The target is a bacterial acylphosphatase, a small enzyme that hydrolyses acyl phosphates. The antibody Fv studied here sat across the edge of its β-sheet, a neighbouring helix and the adjoining loops.

Target sequence: MLALRFTIQGRVQGVGFRYFVLHHARQLGVKGFVKNLPDGSVLVEAVGNEESVYSLMDLCRQGPPRARITGFLVNDALYTDYEDFIIK

Starting Fv: VH: EVQLVESGGGLVQPGGSLRLSCAASGFTISDYYTHWVRQSPGKGLEWVARINLEKDDTRYADSVKGRFTISADTSKNTAYLQMNSLRAEDTAIYYCSRQEFSGNNILDYWGQGTLVTVSS VL: DIQMTQSPILLSASVGDRVTITCRASQDIFQNLAWYQQRTNGSPRLLIYSASNLQSGVPSRFSGSRSGTDFTLTISSLQPEDEADYYCQQTLRLLLTFGAGTKVEIK

Computed backbone of the complex, before any changes:
């Protein structure tokens, strides 16, 4: 099990980023959430098996076609028992 | 102010065991990640293990998984690396280092290191 | 794994010279790069974090920059005490990985 938090910086809001994350997280069986932050970044919290969480991270580093990612931060997250992956 | 002091290194035969200690002062180890990183002439700097005392979580490099165990005793403000089934390629200077919870994997303070030599 | 390739392996320069050391990541790590200094018989010391941020207590002659996956450590005016090995480290994810190092010598 792995629990990570990604903060994705750049031109990343209003480009379909949250739906991109939701789609891939559900395909990978990763639980957690994605949300837009007031500073223009996107926050993802991902909990699941290590291979799946790292796969989601790699997809987030690419982002959807319209995104321009200029920064990417990774931190540990708590092992919260999420039921699903949601957009907040 | 902030200091990490490693100890417990020495000469050991292949297949042997050693326990390294990392005594911390100037900060509380449960407020930080603690890492072990080793340095050898052939492989340079190589990350070994991390402990997160807040989540009771440990992580290991593939080369040491199953053989090494990172732990800590918060009452002694000390982290440990138990090294079992030692091999010649484990020969290195072993450093402990700390990382802030809110930072990326940035190792802001390092100890002076302790030498481990695995040789027959 | 994310590989970090440093160059040059060895750099010989005079006091007062501008010195540049480069590090290339095998994948996009964005700003997640740290630089360390290790003097002879010493342990690593953090110089730069997040590619360009100077750690507290580090002289201002040290600076870092990023262009894509290429990172540069610059010493604007080399001092005798800067004779050391320099390492980059990707800080994006475990497993942590380091460059092989650059030795800076004073002529």
């Amino acid at each position: 099990m792995l629990a990570l938090r990604f903060t994705i910086q750049g031109r990343v809001q209003g480009v379909g980023f949250r739906y991109f994350v939701l789609h891939h997280a559900r395909q990978l069986g990763v639980k957690g959430f994605v949300k837009n932050l007031p500073d223009g970044s996107v926050l993802v919290e991902a909990v699941g098996n290590e291979e799946s969480v790292y796969s989601l991270m790699d997809l987030c580093r690419q982002g959807p076609p319209r995104a321009r990612i200029t920064g990417f931060l990774v931190n540990d997250a708590l092992y919260t028992d999420y039921e699903d992956f949601i957009i907040k | 102010e902030v200091q990490l002091v490693e100890s417990g290194g020495g000469l050991v035969q292949p297949g042997g065991s050693l326990r390294l200690s990392c005594a911390a002062s100037g900060f509380t180890i449960s407020d930080y990640y603690t890492h072990w990183v080793r340095q050898s002439p052939g492989k340079g700097l190589e990350w070994v293990a991390r402990i997160n005392l807040e989540k009771d979580d440990t992580r290991y490099a593939d080369s040491v998984k199953g053989r090494f165990t990172i732990s800590a005793d918060t009452s002694k403000n000390t982290a440990y690396l138990q090294m079992n089934s030692l091999r010649a390629e484990d020969t290195a200077i072993y450093y402990c280092s700390r990382q802030e919870f809110s930072g990326n994997n940035i190792l802001d303070y390092w100890g002076q290191g302790t030498l481990v030599t695995v040789s027959s | 794994d994310i590989q970090m390739t440093q160059s040059p392996i060895l750099l010989s320069a005079s006091v007062g010279d501008r010195v540049t050391i480069t590090c290339r990541a095998s994948q996009d790590i964005f700003q997640n790069l740290a630089w360390y200094q290790q003097r002879t018989n010493g342990s690593p010391r953090l110089l730069i974090y997040s590619a360009s941020n100077l750690q507290s207590g580090v002289p201002s002659r040290f600076s870092g920059s990023r262009s894509g996956t290429d990172f540069t450590l610059t010493i604007s005016s080399l001092q005798p005490e800067d004779e050391a090995d320099y390492y980059c480290q990707q800080t994006l994810r475990l497993l942590l990985t380091f460059g092989a190092g650059t030795k800076v010598e004073i002529k």

Every structure and binding effect described here was computed, not measured. Numbering is sequential along each chain; antibody residues are marked heavy or light, and all others belong to the target.

## Variant 1: heavy 105

The first substitution was heavy N105->F, in CDR-H3, where the asparagine had no stable contact with the target. With it, the complex was predicted to be far more stable, and the variant became the current lead.

The ring lay against target L4 and D76. Nearby, the heavy G103 and N104 backbones gained hydrogen bonds to target D76 and N75, respectively, and heavy R59 met target L2. A larger side chain probably anchored the loop against the sheet.

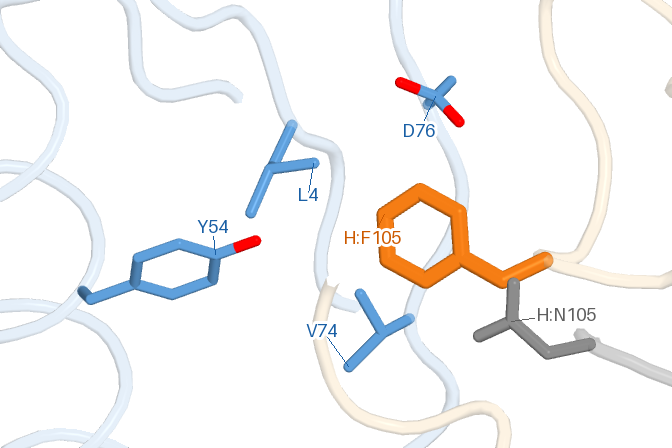
Heavy N105->F beside target L4, Y54, V74 and D76, with the old side chain gray, the new one orange and the target residues blue. Here and below, any dashes link polar atoms that lie close in one sampled model; the text counts only contacts that most of the models share.

## Variant 2: light 30

Light F30->I replaced a CDR-L1 ring that covered target R61 and the stretch from I69 to F72. Against the current lead, the variant was predicted to bind far more weakly, and it was dropped.

Isoleucine kept target I69, G71 and F72 but lost R61 and T70, and heavy-chain contacts around target D76 rearranged. This patch seemed to need the reach of a broad, flat side chain.

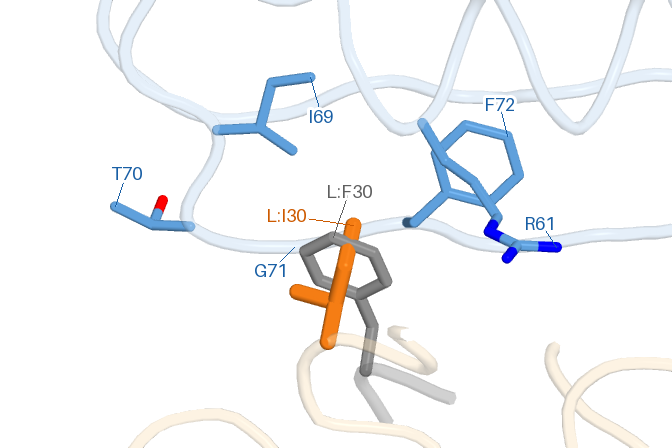
Light F30->I with target R61 and I69 through F72.

## Variant 3: light 92

Light L92->N changed a CDR-L3 leucine resting on target M57 and R61. Predicted affinity was severely compromised, so the leucine stayed.

The variant could not be placed reliably on the target, leaving no contacts to read. An amide is plausibly a poor partner for methionine and the aliphatic stem of arginine.

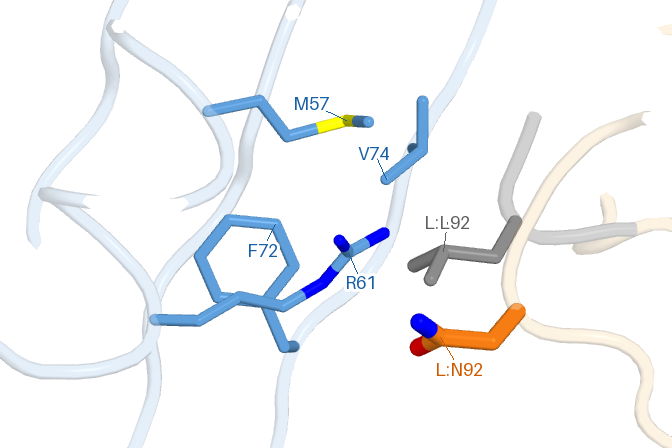
Light L92->N with target M57, R61, F72 and V74.

## Variant 4: heavy 57 and 101

Heavy D57->N/F101->V altered a CDR-H2 aspartate that grazed target M1 and a CDR-H3 phenylalanine with no lasting contact. Binding was expected to rise, and both substitutions entered the current lead.

Heavy N57 hydrogen-bonded to the target M1 backbone, while heavy V101 just reached target L78. Heavy R59 left target M1 and L2 to lie against E50, and heavy Y33 lost its hydrogen bond to target D76. Exchanging a charge for an amide that can donate hydrogen bonds may have helped, but neither substitution was tested alone.

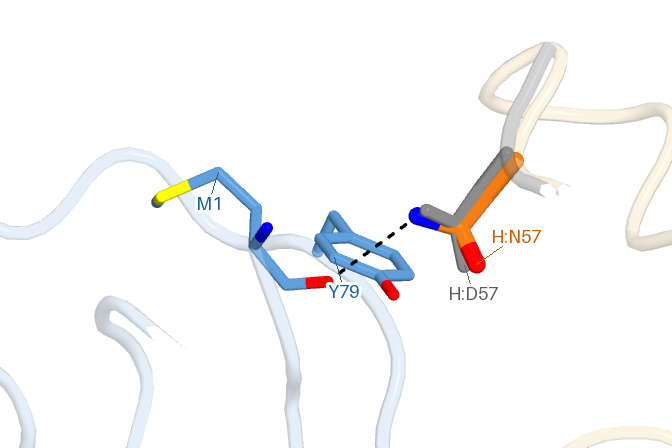
Heavy D57->N with target M1 and Y79.

## Variant 5: heavy 58

Heavy T58->S removed a methyl group from a CDR-H2 residue that had no regular partner on the target. The prediction suggested little effect on affinity, and the current lead stood.

Serine did not engage the target either, so the methyl probably mattered little to the interface.

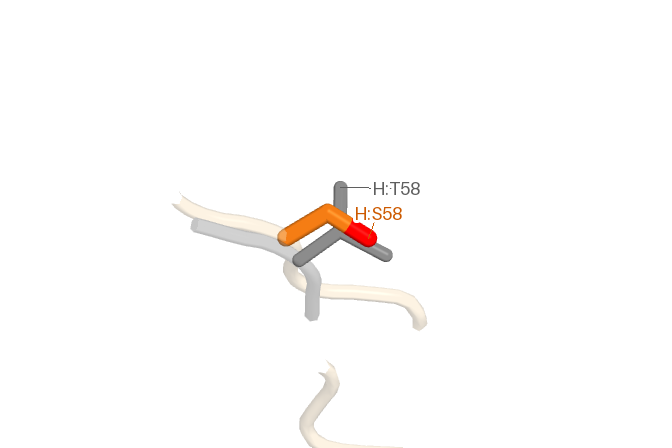
Heavy T58->S, with no target residue near enough to draw.

## Variant 6: light 92

Light L92->F put an aromatic ring where leucine touched target M57 and R61. The modelled complex was about as stable as before, and the substitution was not kept.

Phenylalanine retained both contacts and added target F72 and V74. Heavy F105 also reached target V74, but light F30 lost target T70. Taken with the asparagine result, this suggested that hydrophobic character mattered here and extra bulk brought no net benefit.

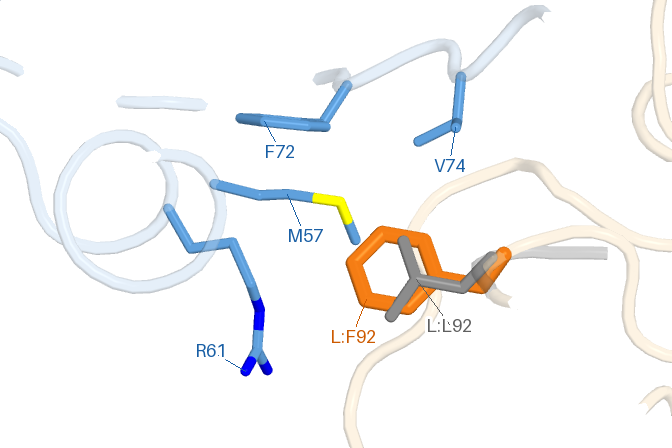
Light L92->F with target M57, R61, F72 and V74.

## Variant 7: heavy 105

Heavy F105->R exchanged the ring lying on target L4 and D76 for a long, positively charged side chain. The variant and the current lead were predicted to bind about equally, so phenylalanine remained.

Arginine lost target L4 but still lay against D76, now with a salt bridge, and hydrogen-bonded to target Y54. Heavy S102 and light N32 picked up target L78 and V74, respectively. These interactions apparently made up for the lost hydrophobic contact.

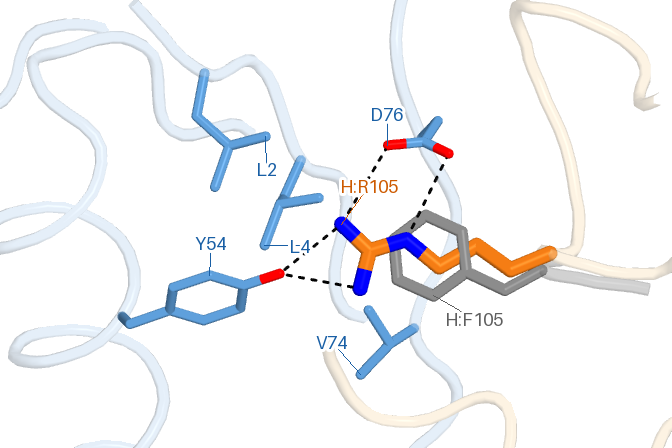
Heavy F105->R with target L2, L4, Y54, V74 and D76.

## Variant 8: heavy 104

Heavy N104->S shortened a CDR-H3 side chain that hydrogen-bonded to the target V74 backbone. Computed affinity was essentially conserved, and the current lead was unchanged.

Serine bonded to target N75 through its own backbone instead. With the main chain able to engage the strand, the amide was probably dispensable.

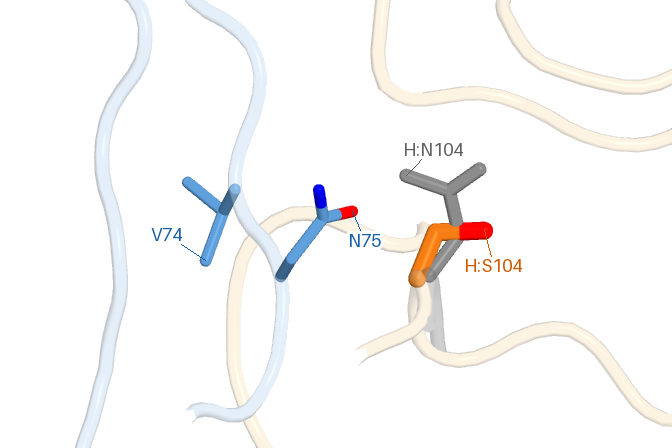
Heavy N104->S with target V74 and N75.

## Variant 9: heavy 105 and light 93

Heavy F105->Y/light R93->Y changed both CDR3 loops. The phenylalanine had touched target L4 and D76; the arginine had lain along target Y54 and M57 and formed a salt bridge with D58, close to the like charge of R61. Binding was expected to fall sharply, and the pair was discarded.

No dependable binding geometry emerged. The lost salt bridge or the added hydroxyl at heavy 105 could have been responsible, and this variant could not separate them.

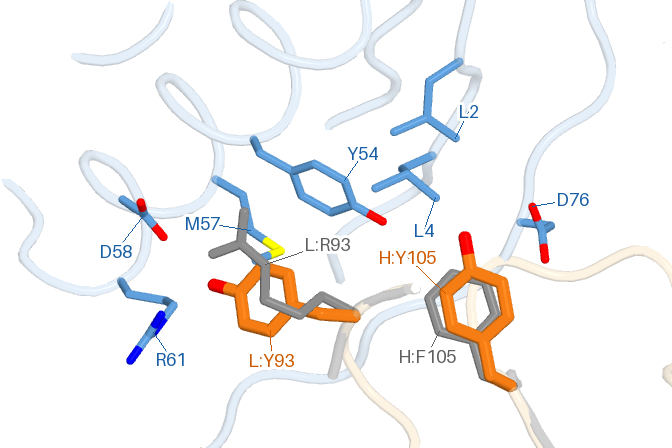
Heavy F105->Y/light R93->Y laid onto the earlier design's pose, with target L2, L4, Y54, M57, D58, R61 and D76.

## Variant 10: heavy 105 and light 28, 92 and 93

Next came heavy F105->L/light D28->Y/light L92->E/light R93->H. Heavy F105 had covered target L4 and D76, the light D28 backbone had bonded to target R61, and light L92 and R93 had together held target Y54, M57, D58 and R61. The prediction flagged a large affinity loss, and none was retained.

Again the placement was uncertain. Glutamate at light 92 would fit the suspected intolerance of polar residues there, but the loss could not be assigned to one substitution.

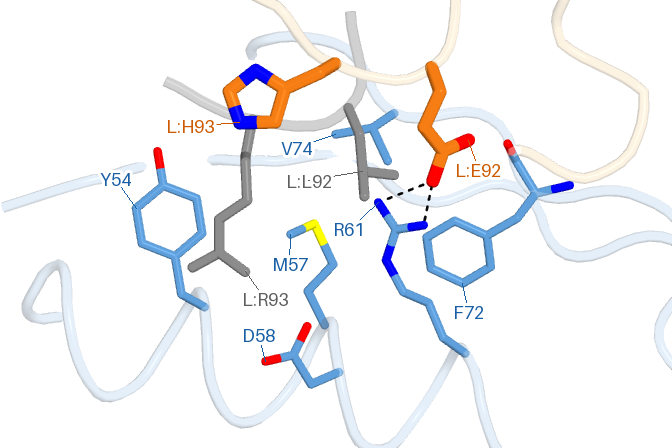
Light L92->E/R93->H with target Y54, M57, D58, R61, F72 and V74.

## Variant 11: heavy 55

Heavy K55->V replaced a CDR-H2 lysine leaning on target Y79. With valine, the complex was predicted to be about as stable, and the lysine was kept.

Valine touched the same ring, while heavy E54 gained contact with target L78 and a hydrogen bond to the Y79 backbone. The lysine's charge therefore seemed unnecessary.

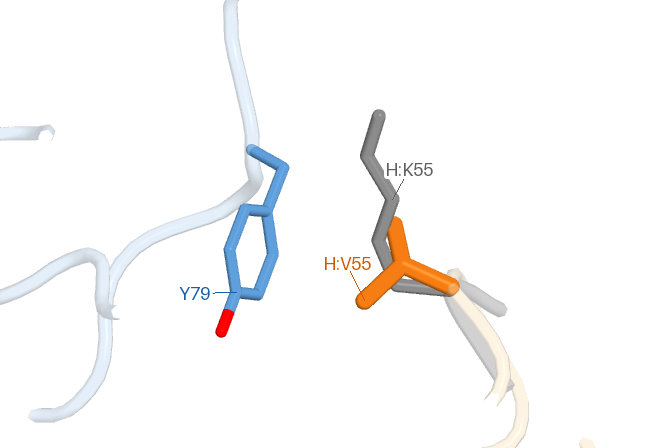
Heavy K55->V with target Y79.

## Variant 12: heavy 101 and light 27, 93 and 94

This variant carried heavy V101->I/light Q27->F/light R93->S/light L94->F. Heavy V101 had brushed target L78, light Q27 had hydrogen-bonded to target R61, light R93 had engaged target Y54, M57 and D58, and the light L94 backbone had bonded to target Y54. Predicted binding was far weaker than for the current lead, which stayed.

Heavy I101 rested on target L78 and light F27 on target R61. Light F94 kept the backbone bond and added packing against target L2, E50 and Y54. Light S93, however, only skimmed target Y54. The new hydrophobic contacts may have failed to repay the loss of the arginine's interactions and the glutamine's hydrogen bond, though no single cause was isolated.

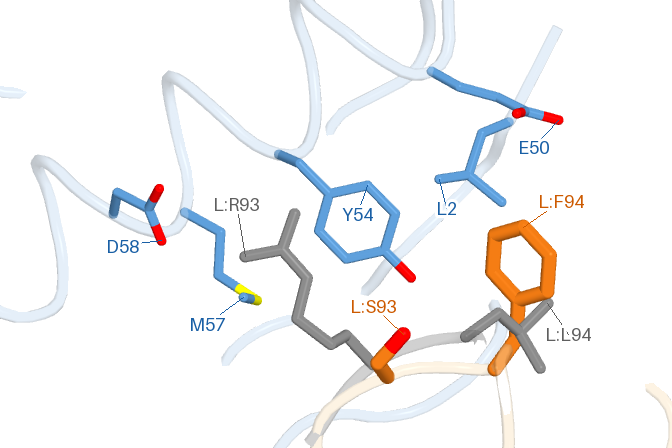
Light R93->S/L94->F with target L2, E50, Y54, M57 and D58.

## Variant 13: heavy 105

Heavy F105->Y, now alone, added a hydroxyl to the ring on target L4 and D76. Modelled affinity was badly compromised, and phenylalanine was retained.

Tyrosine hydrogen-bonded to target D76 but lost the packing against both residues. The hydroxyl probably displaced the rigid ring, whereas flexible arginine had kept its packing on target D76 and added a salt bridge. This substitution could account for the loss in variant 9, leaving the effect of light R93->Y unknown.

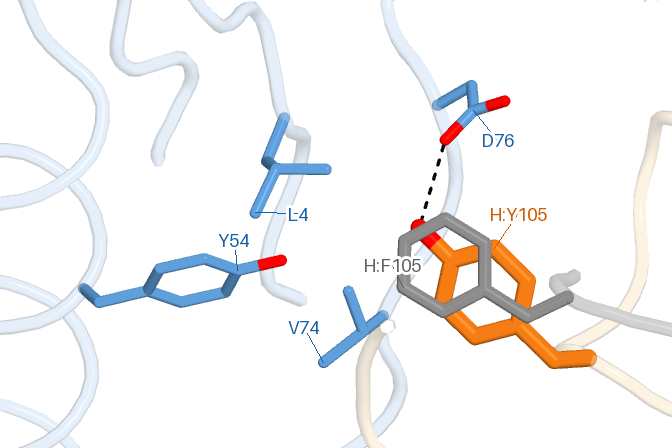
Heavy F105->Y with target L4, Y54, V74 and D76.

## Variant 14: heavy 104

Heavy N104->T placed a β-branched residue where asparagine bonded to the target V74 backbone. Binding was expected to hold, and the current lead was kept.

Threonine made only glancing contact with target L73, V74 and N75. As with serine, the asparagine's hydrogen bond appeared to contribute little.

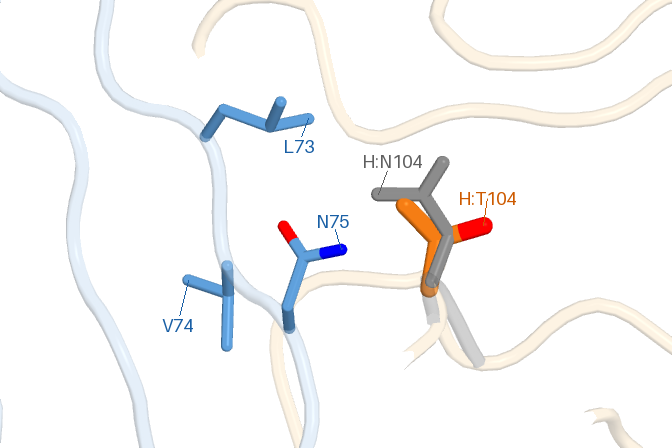
Heavy N104->T with target L73, V74 and N75.

## Variant 15: heavy 52, 53, 100 and 107

Heavy N52->Y/L53->P/E100->D/L107->M spanned CDR-H2 and CDR-H3. Heavy N52 had lightly touched target Y79, and the others had no persistent contact. The prediction pointed to an affinity gain, and all four were carried forward.

Heavy Y52 settled against target Y79, which also gained hydrogen bonds from heavy Y33 and N57, while light L92 lost target R61. The other three new residues still made no steady contact. Closer enclosure of target Y79 was a likely reason, although those three may have helped by shaping the loops.

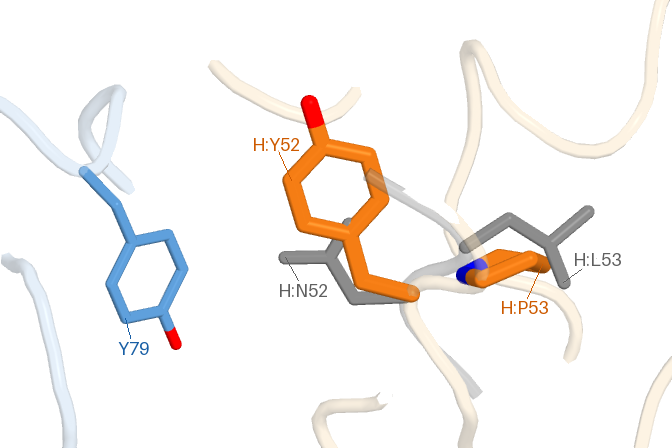
Heavy N52->Y/L53->P with target Y79.

## The final design and what the target wants

Variant 15 was the best overall, predicted to bind far better than the start. It carried heavy N52->Y/L53->P/D57->N/E100->D/F101->V/N105->F/L107->M and an unchanged light chain.

Final Fv: VH: EVQLVESGGGLVQPGGSLRLSCAASGFTISDYYTHWVRQSPGKGLEWVARIYPEKDNTRYADSVKGRFTISADTSKNTAYLQMNSLRAEDTAIYYCSRQDVSGNFIMDYWGQGTLVTVSS VL: DIQMTQSPILLSASVGDRVTITCRASQDIFQNLAWYQQRTNGSPRLLIYSASNLQSGVPSRFSGSRSGTDFTLTISSLQPEDEADYYCQQTLRLLLTFGAGTKVEIK

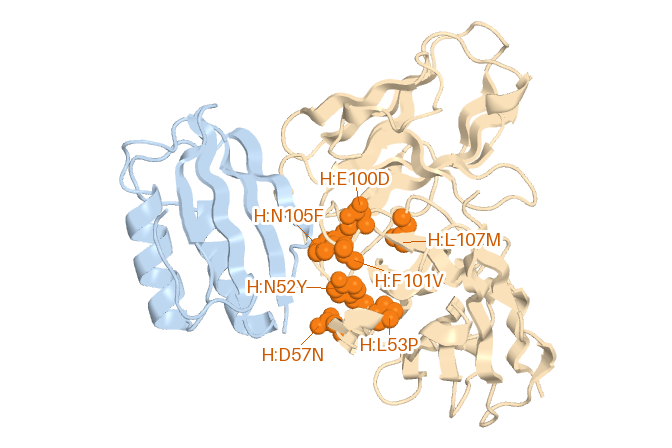
The final complex, with the target pale blue, the antibody pale orange and side chains that differ from the start as orange spheres.

The predictions favored phenylalanine at heavy 105, against target L4, V74 and D76, with arginine a comparable alternative. They also favored a broad ring at light 30, over target R61 and I69 through F72, and leucine or phenylalanine at light 92, beside target M57.

Around these sat salt bridges from heavy R50, heavy R59 and light R93 to target D76, E50 and D58, respectively, though none was tested in isolation. Tyrosine at heavy 52 and asparagine at heavy 57, both beside target Y79, were favored only as parts of combinations. Heavy 55, 58 and 104 tolerated the substitutions tried without gain.

The predictions argued against tyrosine at heavy 105, isoleucine at light 30 and a polar residue such as asparagine at light 92. Replacing light R93 also warranted caution: every variant that did so fared far worse, although each carried other substitutions too.